Nanobody mutations against a DUF2288 domain-containing protein from Pseudomonadota

Target sequence: MTEPIELMRAKLNTETAKTDWAELRPFFAKGQLIKVDNRLDLVDVAAHIAADDTESVREWMMSGQLVKLDDKTALDWEERKPAIWTVVLAPWILVQERGH

Starting nanobody, numbered sequentially along the chain: QVQLVESGGGSVQAGGSLRLSCAASGSISRILDMGWFRQAPGKEREGVAALYVYLGLTYYADSVKGRFTVSLDNAKNTVYLQMNSLKPEDTALYYCAASGRLPRRVLRPESYDYWGQGTQVTVSA

All structures and effects on binding were inferred from computed predictions, not measured.

1. L55E altered a binder CDR2 leucine that lay against target I34, M61 and W92. The variant was predicted to engage the target far less strongly than the starting design, which remained the working design. No reliable pose emerged, probably because a carboxylate is costly to bury among nonpolar side chains.

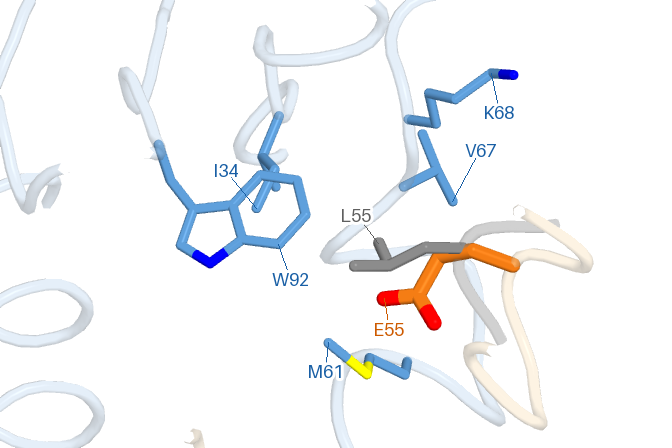
L55E overlaid on the earlier pose near target I34, M61 and W92, with the old side chain gray, the new one orange and target residues blue. Dashes in these pictures mark polar contacts in a single prediction; the text counts only contacts that most of the models share.

2. R104F replaced a CDR3 arginine that touched target L89 and hydrogen-bonded to the backbone of A90. The binder ended up with weaker predicted binding, and arginine stayed. The complex could not be placed with confidence, but phenylalanine has no side-chain donor with which to replace that bond.

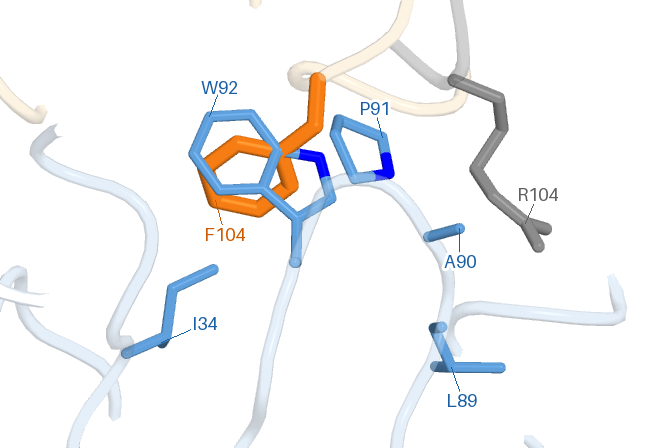
R104F overlaid on the earlier pose near target L89, A90 and P91.

3. L32F/P103K changed a CDR1 leucine resting on target T54, V57 and R58, and a CDR3 proline that met target W92 through packing and a backbone hydrogen bond. Together the mutations tightened predicted binding and gave a new working design. Binder F32 reached target T54, R58 and M61, while K103 made no lasting contact. Binder R30 gained a salt bridge to target E55 and a backbone hydrogen bond to R58, although some contacts elsewhere were lost. The larger ring may have covered the helix better, but neither mutation was tested alone.

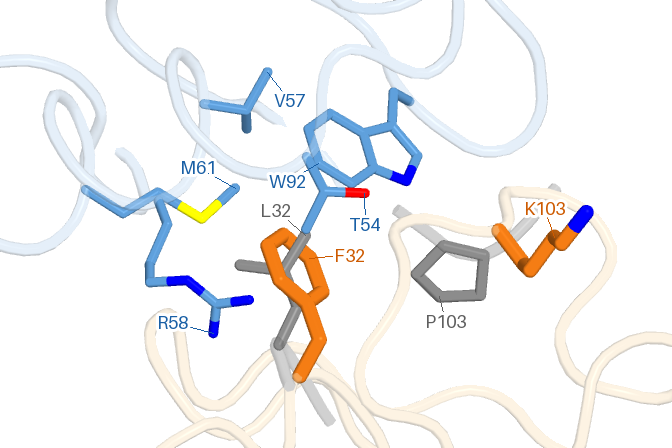
L32F/P103K with target T54, V57, R58, M61 and W92.

4. Y54D removed a CDR2 tyrosine that hydrogen-bonded to target R58 and packed against R58, M61 and M62. It appeared highly unfavorable to predicted binding and was dropped. No dependable pose was found. Aspartate could in principle pair with arginine, but it was probably too short and polar to cover the methionines.

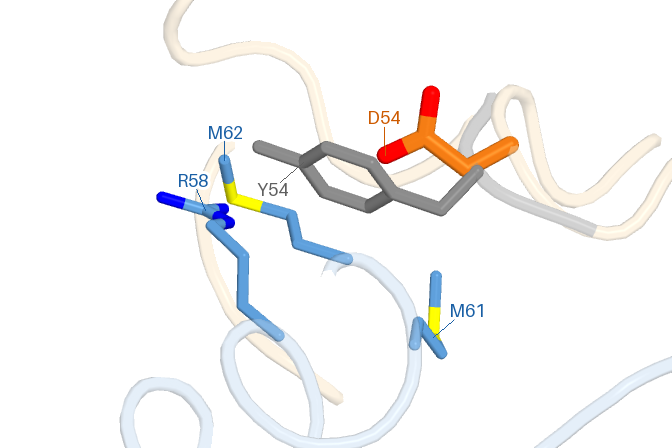
Y54D beside target R58, M61 and M62.

5. F32S exchanged the binder ring lying on target T54, R58 and M61 for a small hydroxyl side chain. The modelled complex showed severely impaired binding, so F32 was retained. The pose was uncertain, but serine would presumably have left this stretch of helix uncovered.

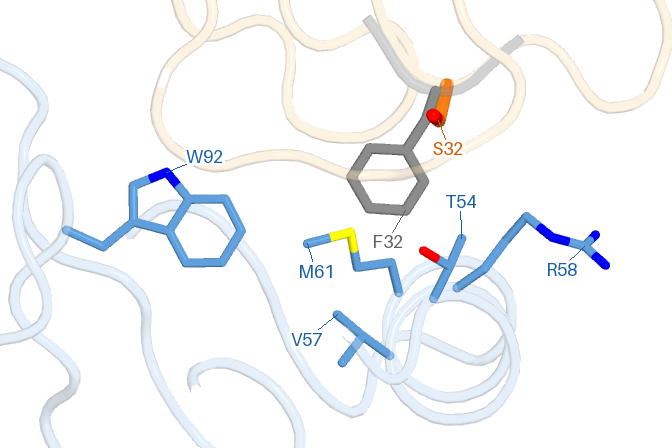
F32S beside target T54, V57, R58 and M61.

6. G100L added a side chain to a CDR3 glycine whose backbone now hydrogen-bonded to target R58. This variant was predicted to engage the target more strongly and became the working design. L100 kept the same bond and added no contact, so the contacts did not explain the gain. Leucine may have restricted the loop's flexibility.

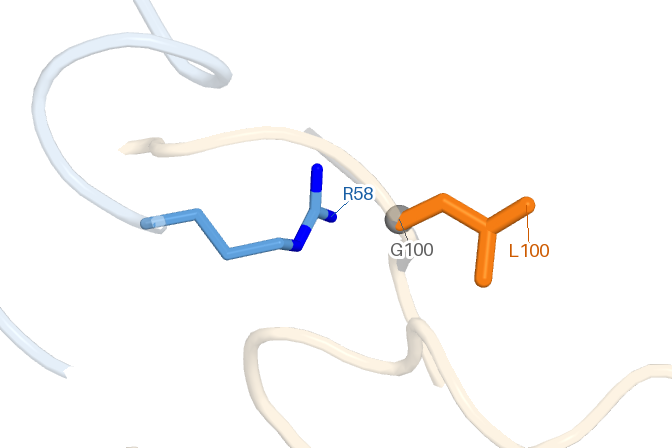
G100L beside target R58.

7. L55F enlarged the binder leucine that now sat against target I34, M61 and V67. Predicted binding ended up worse, and leucine was kept. The ring additionally reached target L66 and W92, but binder Y52 lost its hydrogen bond to W92, and binder Y54 lost its bond and packing with R58. The extra bulk probably displaced its CDR2 neighbors.

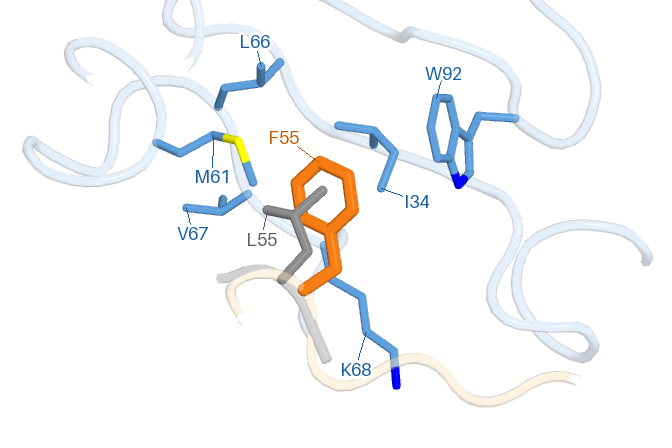
L55F among target I34, M61, L66, V67 and W92.

8. F32L/R101G shrank the binder ring, by then touching target T54, V57, R58 and M61, and removed a CDR3 arginine that only grazed target T54. The pair loosened modelled binding and was set aside. L32 reached only R58 and M61, G101 brushed target D52 and T54, and binder Y52 and Y54 lost their hydrogen bonds to the target. Reduced helix coverage was a plausible cause, though a more flexible CDR3 could also have contributed.

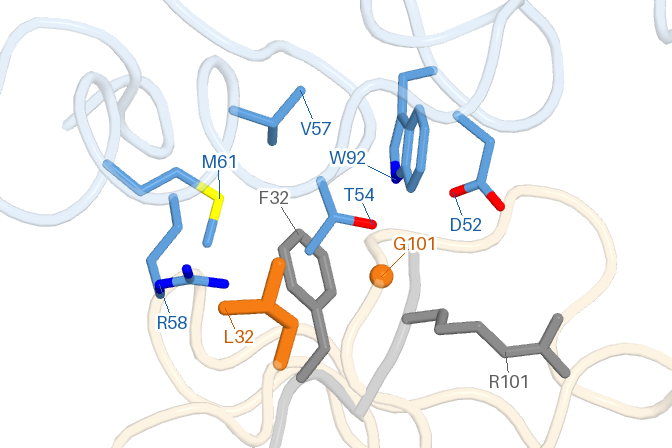
F32L/R101G near target D52, T54, V57, R58 and M61.

9. Y54M put a flexible, nonpolar chain in place of the binder tyrosine spanning target R58, M61 and M62. It seemed inconsequential for predicted binding, and the working design kept tyrosine. Methionine lost the hydrogen bond and the M62 contact but still packed on R58 and M61, while binder L55 gained target W92. Packing along the helix therefore appeared more important than the hydroxyl.

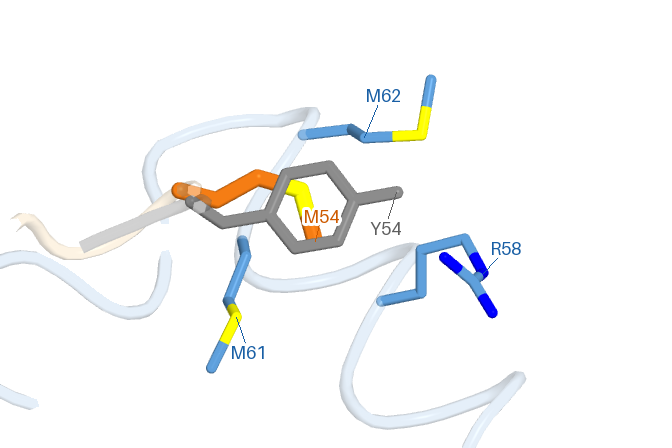
Y54M beside target R58, M61 and M62.

10. Y54K placed a positive charge where the same tyrosine met target R58 and the two methionines. The complex showed impaired binding in the prediction, and the mutation was discarded. Lysine made only glancing contact with M61. Although similar to methionine in length, it was probably repelled by R58 and poorly suited to the nonpolar surface.

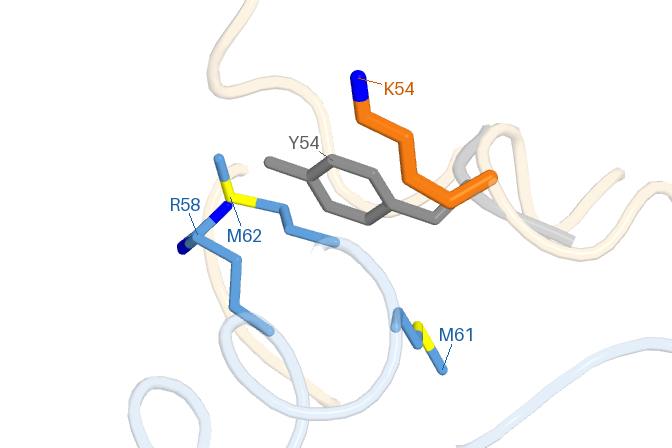
Y54K beside target R58, M61 and M62.

11. I28T changed a CDR1 isoleucine with no persistent target contact. The variant was predicted to engage the target about as strongly as the working design and was not adopted. Threonine also stayed clear of the target, consistent with a position outside the interface.

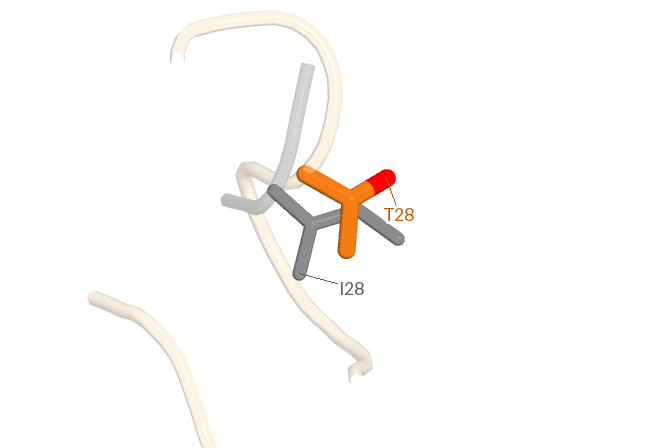
I28T, with no target residue close enough to be drawn.

12. Y54W offered a larger aromatic group in place of the binder tyrosine that held target R58, M61 and M62. The binder ended up binding worse in the model, so tyrosine remained. Tryptophan kept both methionine contacts but neither bonded to nor packed against R58. Set beside Y54M, this suggested that a side chain here needed to fit against the arginine as well as M61.

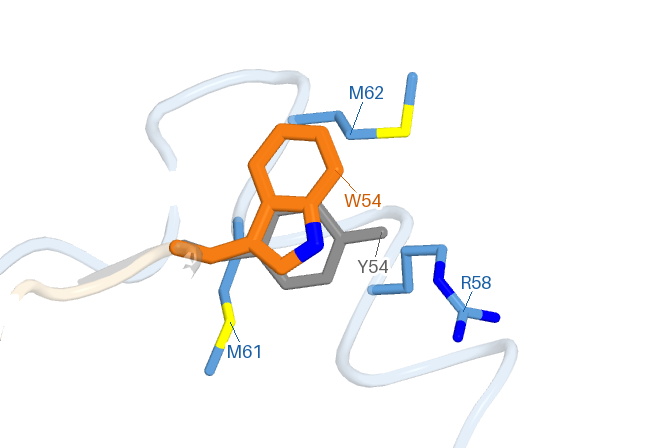
Y54W beside target R58, M61 and M62.

13. Y59V shortened a CDR2 tyrosine that rested on target P91. The mutation loosened predicted binding and was not carried forward. Valine made no stable target contact, binder Y52 and Y54 lost their hydrogen bonds, and binder L57 left target I34. Aromatic rings pack well against proline, and this one may have steadied the whole loop.

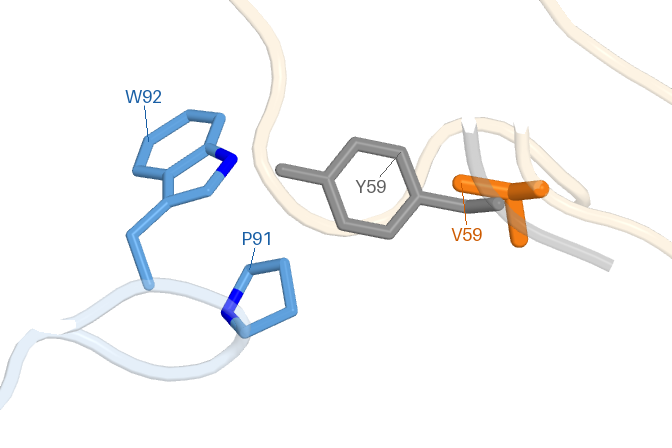
Y59V near target P91 and W92.

14. Y54M/L102W combined methionine at the binder's R58-contacting tyrosine with enlargement of a CDR3 leucine. That leucine packed on target I49, D52, T54, V57 and W92 and made a backbone hydrogen bond to T54. The combination appeared unfavorable to predicted binding and was dropped. W102 gained a hydrogen bond to the target I49 backbone and contact with M61 but lost W92. Binder M54 touched only M61, and binder R104 left target P91. Since Y54M alone had been neutral, the bulky tryptophan was the likelier cause, though it was never tested singly.

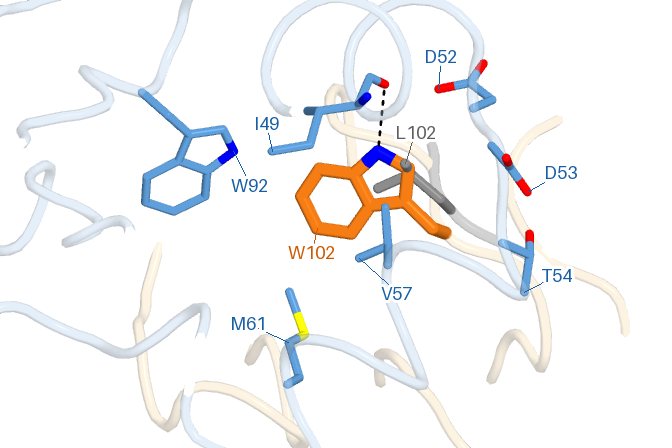
L102W among target I49, D52, T54, V57, M61 and W92.

15. D33S removed a charge from a CDR1 position next to binder F32 that had no steady contact with the target. The complex showed improved predicted binding, and this became the working design. Serine made no lasting contact either, leaving the gain unexplained by contacts. An indirect effect on loop shape or local charge was possible.

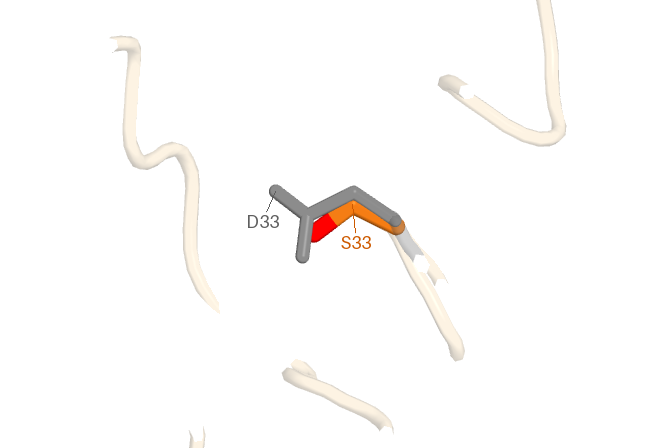
D33S, with no target residue near enough to be drawn.

16. F32Q substituted a polar amide for the binder ring, which now touched target T54, V57, R58, M61 and W92. The variant was predicted to engage the target far less strongly and was rejected. Glutamine retained only T54 and R58, and binder R30 and L100 lost their backbone hydrogen bonds to R58. The ring seemed both to cover nonpolar surface and to position its neighbors.

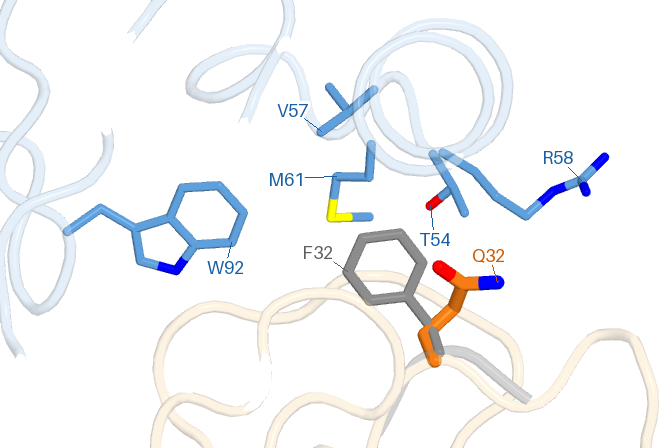
F32Q near target T54, V57, R58, M61 and W92.

17. F32Q/Y54W changed both binder rings that packed against target R58 and M61. Predicted binding ended up far worse, and the working design stood. Q32 touched only target T54 and R58, W54 touched only M61 and M62, and binder R30 and L100 again lost their bonds to R58. A new salt bridge from binder K103 to target D52 evidently did not compensate for two individually unfavorable mutations.

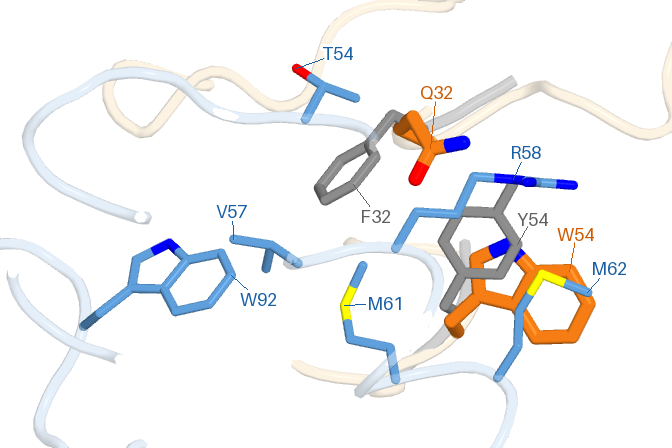
F32Q/Y54W near target T54, V57, R58, M61, M62 and W92.

The best design was that of paragraph 15, carrying L32F/D33S/G100L/P103K. Its predicted binding was far better than the starting nanobody's, with moderate confidence in the modelled interface.

Final sequence: QVQLVESGGGSVQAGGSLRLSCAASGSISRIFSMGWFRQAPGKEREGVAALYVYLGLTYYADSVKGRFTVSLDNAKNTVYLQMNSLKPEDTALYYCAASLRLKRRVLRPESYDYWGQGTQVTVSA

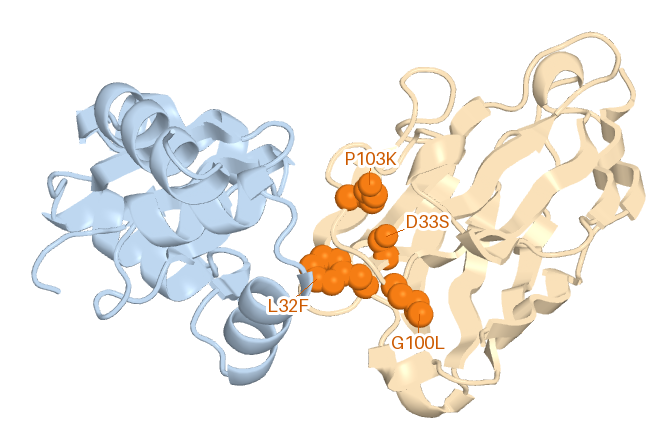
The final complex, with the target pale blue, the binder pale orange and the side chains that differ from the start as orange spheres.

The predictions favored close nonpolar packing over the target's T54–M62 helix and the neighboring I34, I49 and W92. On the binder, this meant phenylalanine at 32, tyrosine or methionine at 54 to lie against target R58 and M61, and leucine at 55 and probably 102. Y59 was preferred against target P91, and R104 beside the A90 backbone. Hydrogen bonds from binder R30, Y54 and L100 to target R58, and from binder Y52 to W92, accompanied this packing. L100 and S33 were also favored, for reasons the contacts did not reveal.

The changes to avoid were small or polar side chains at binder position 32, charges at 54 or 55, and larger rings at 54, 55 and probably 102, where extra bulk tended to cost existing contacts.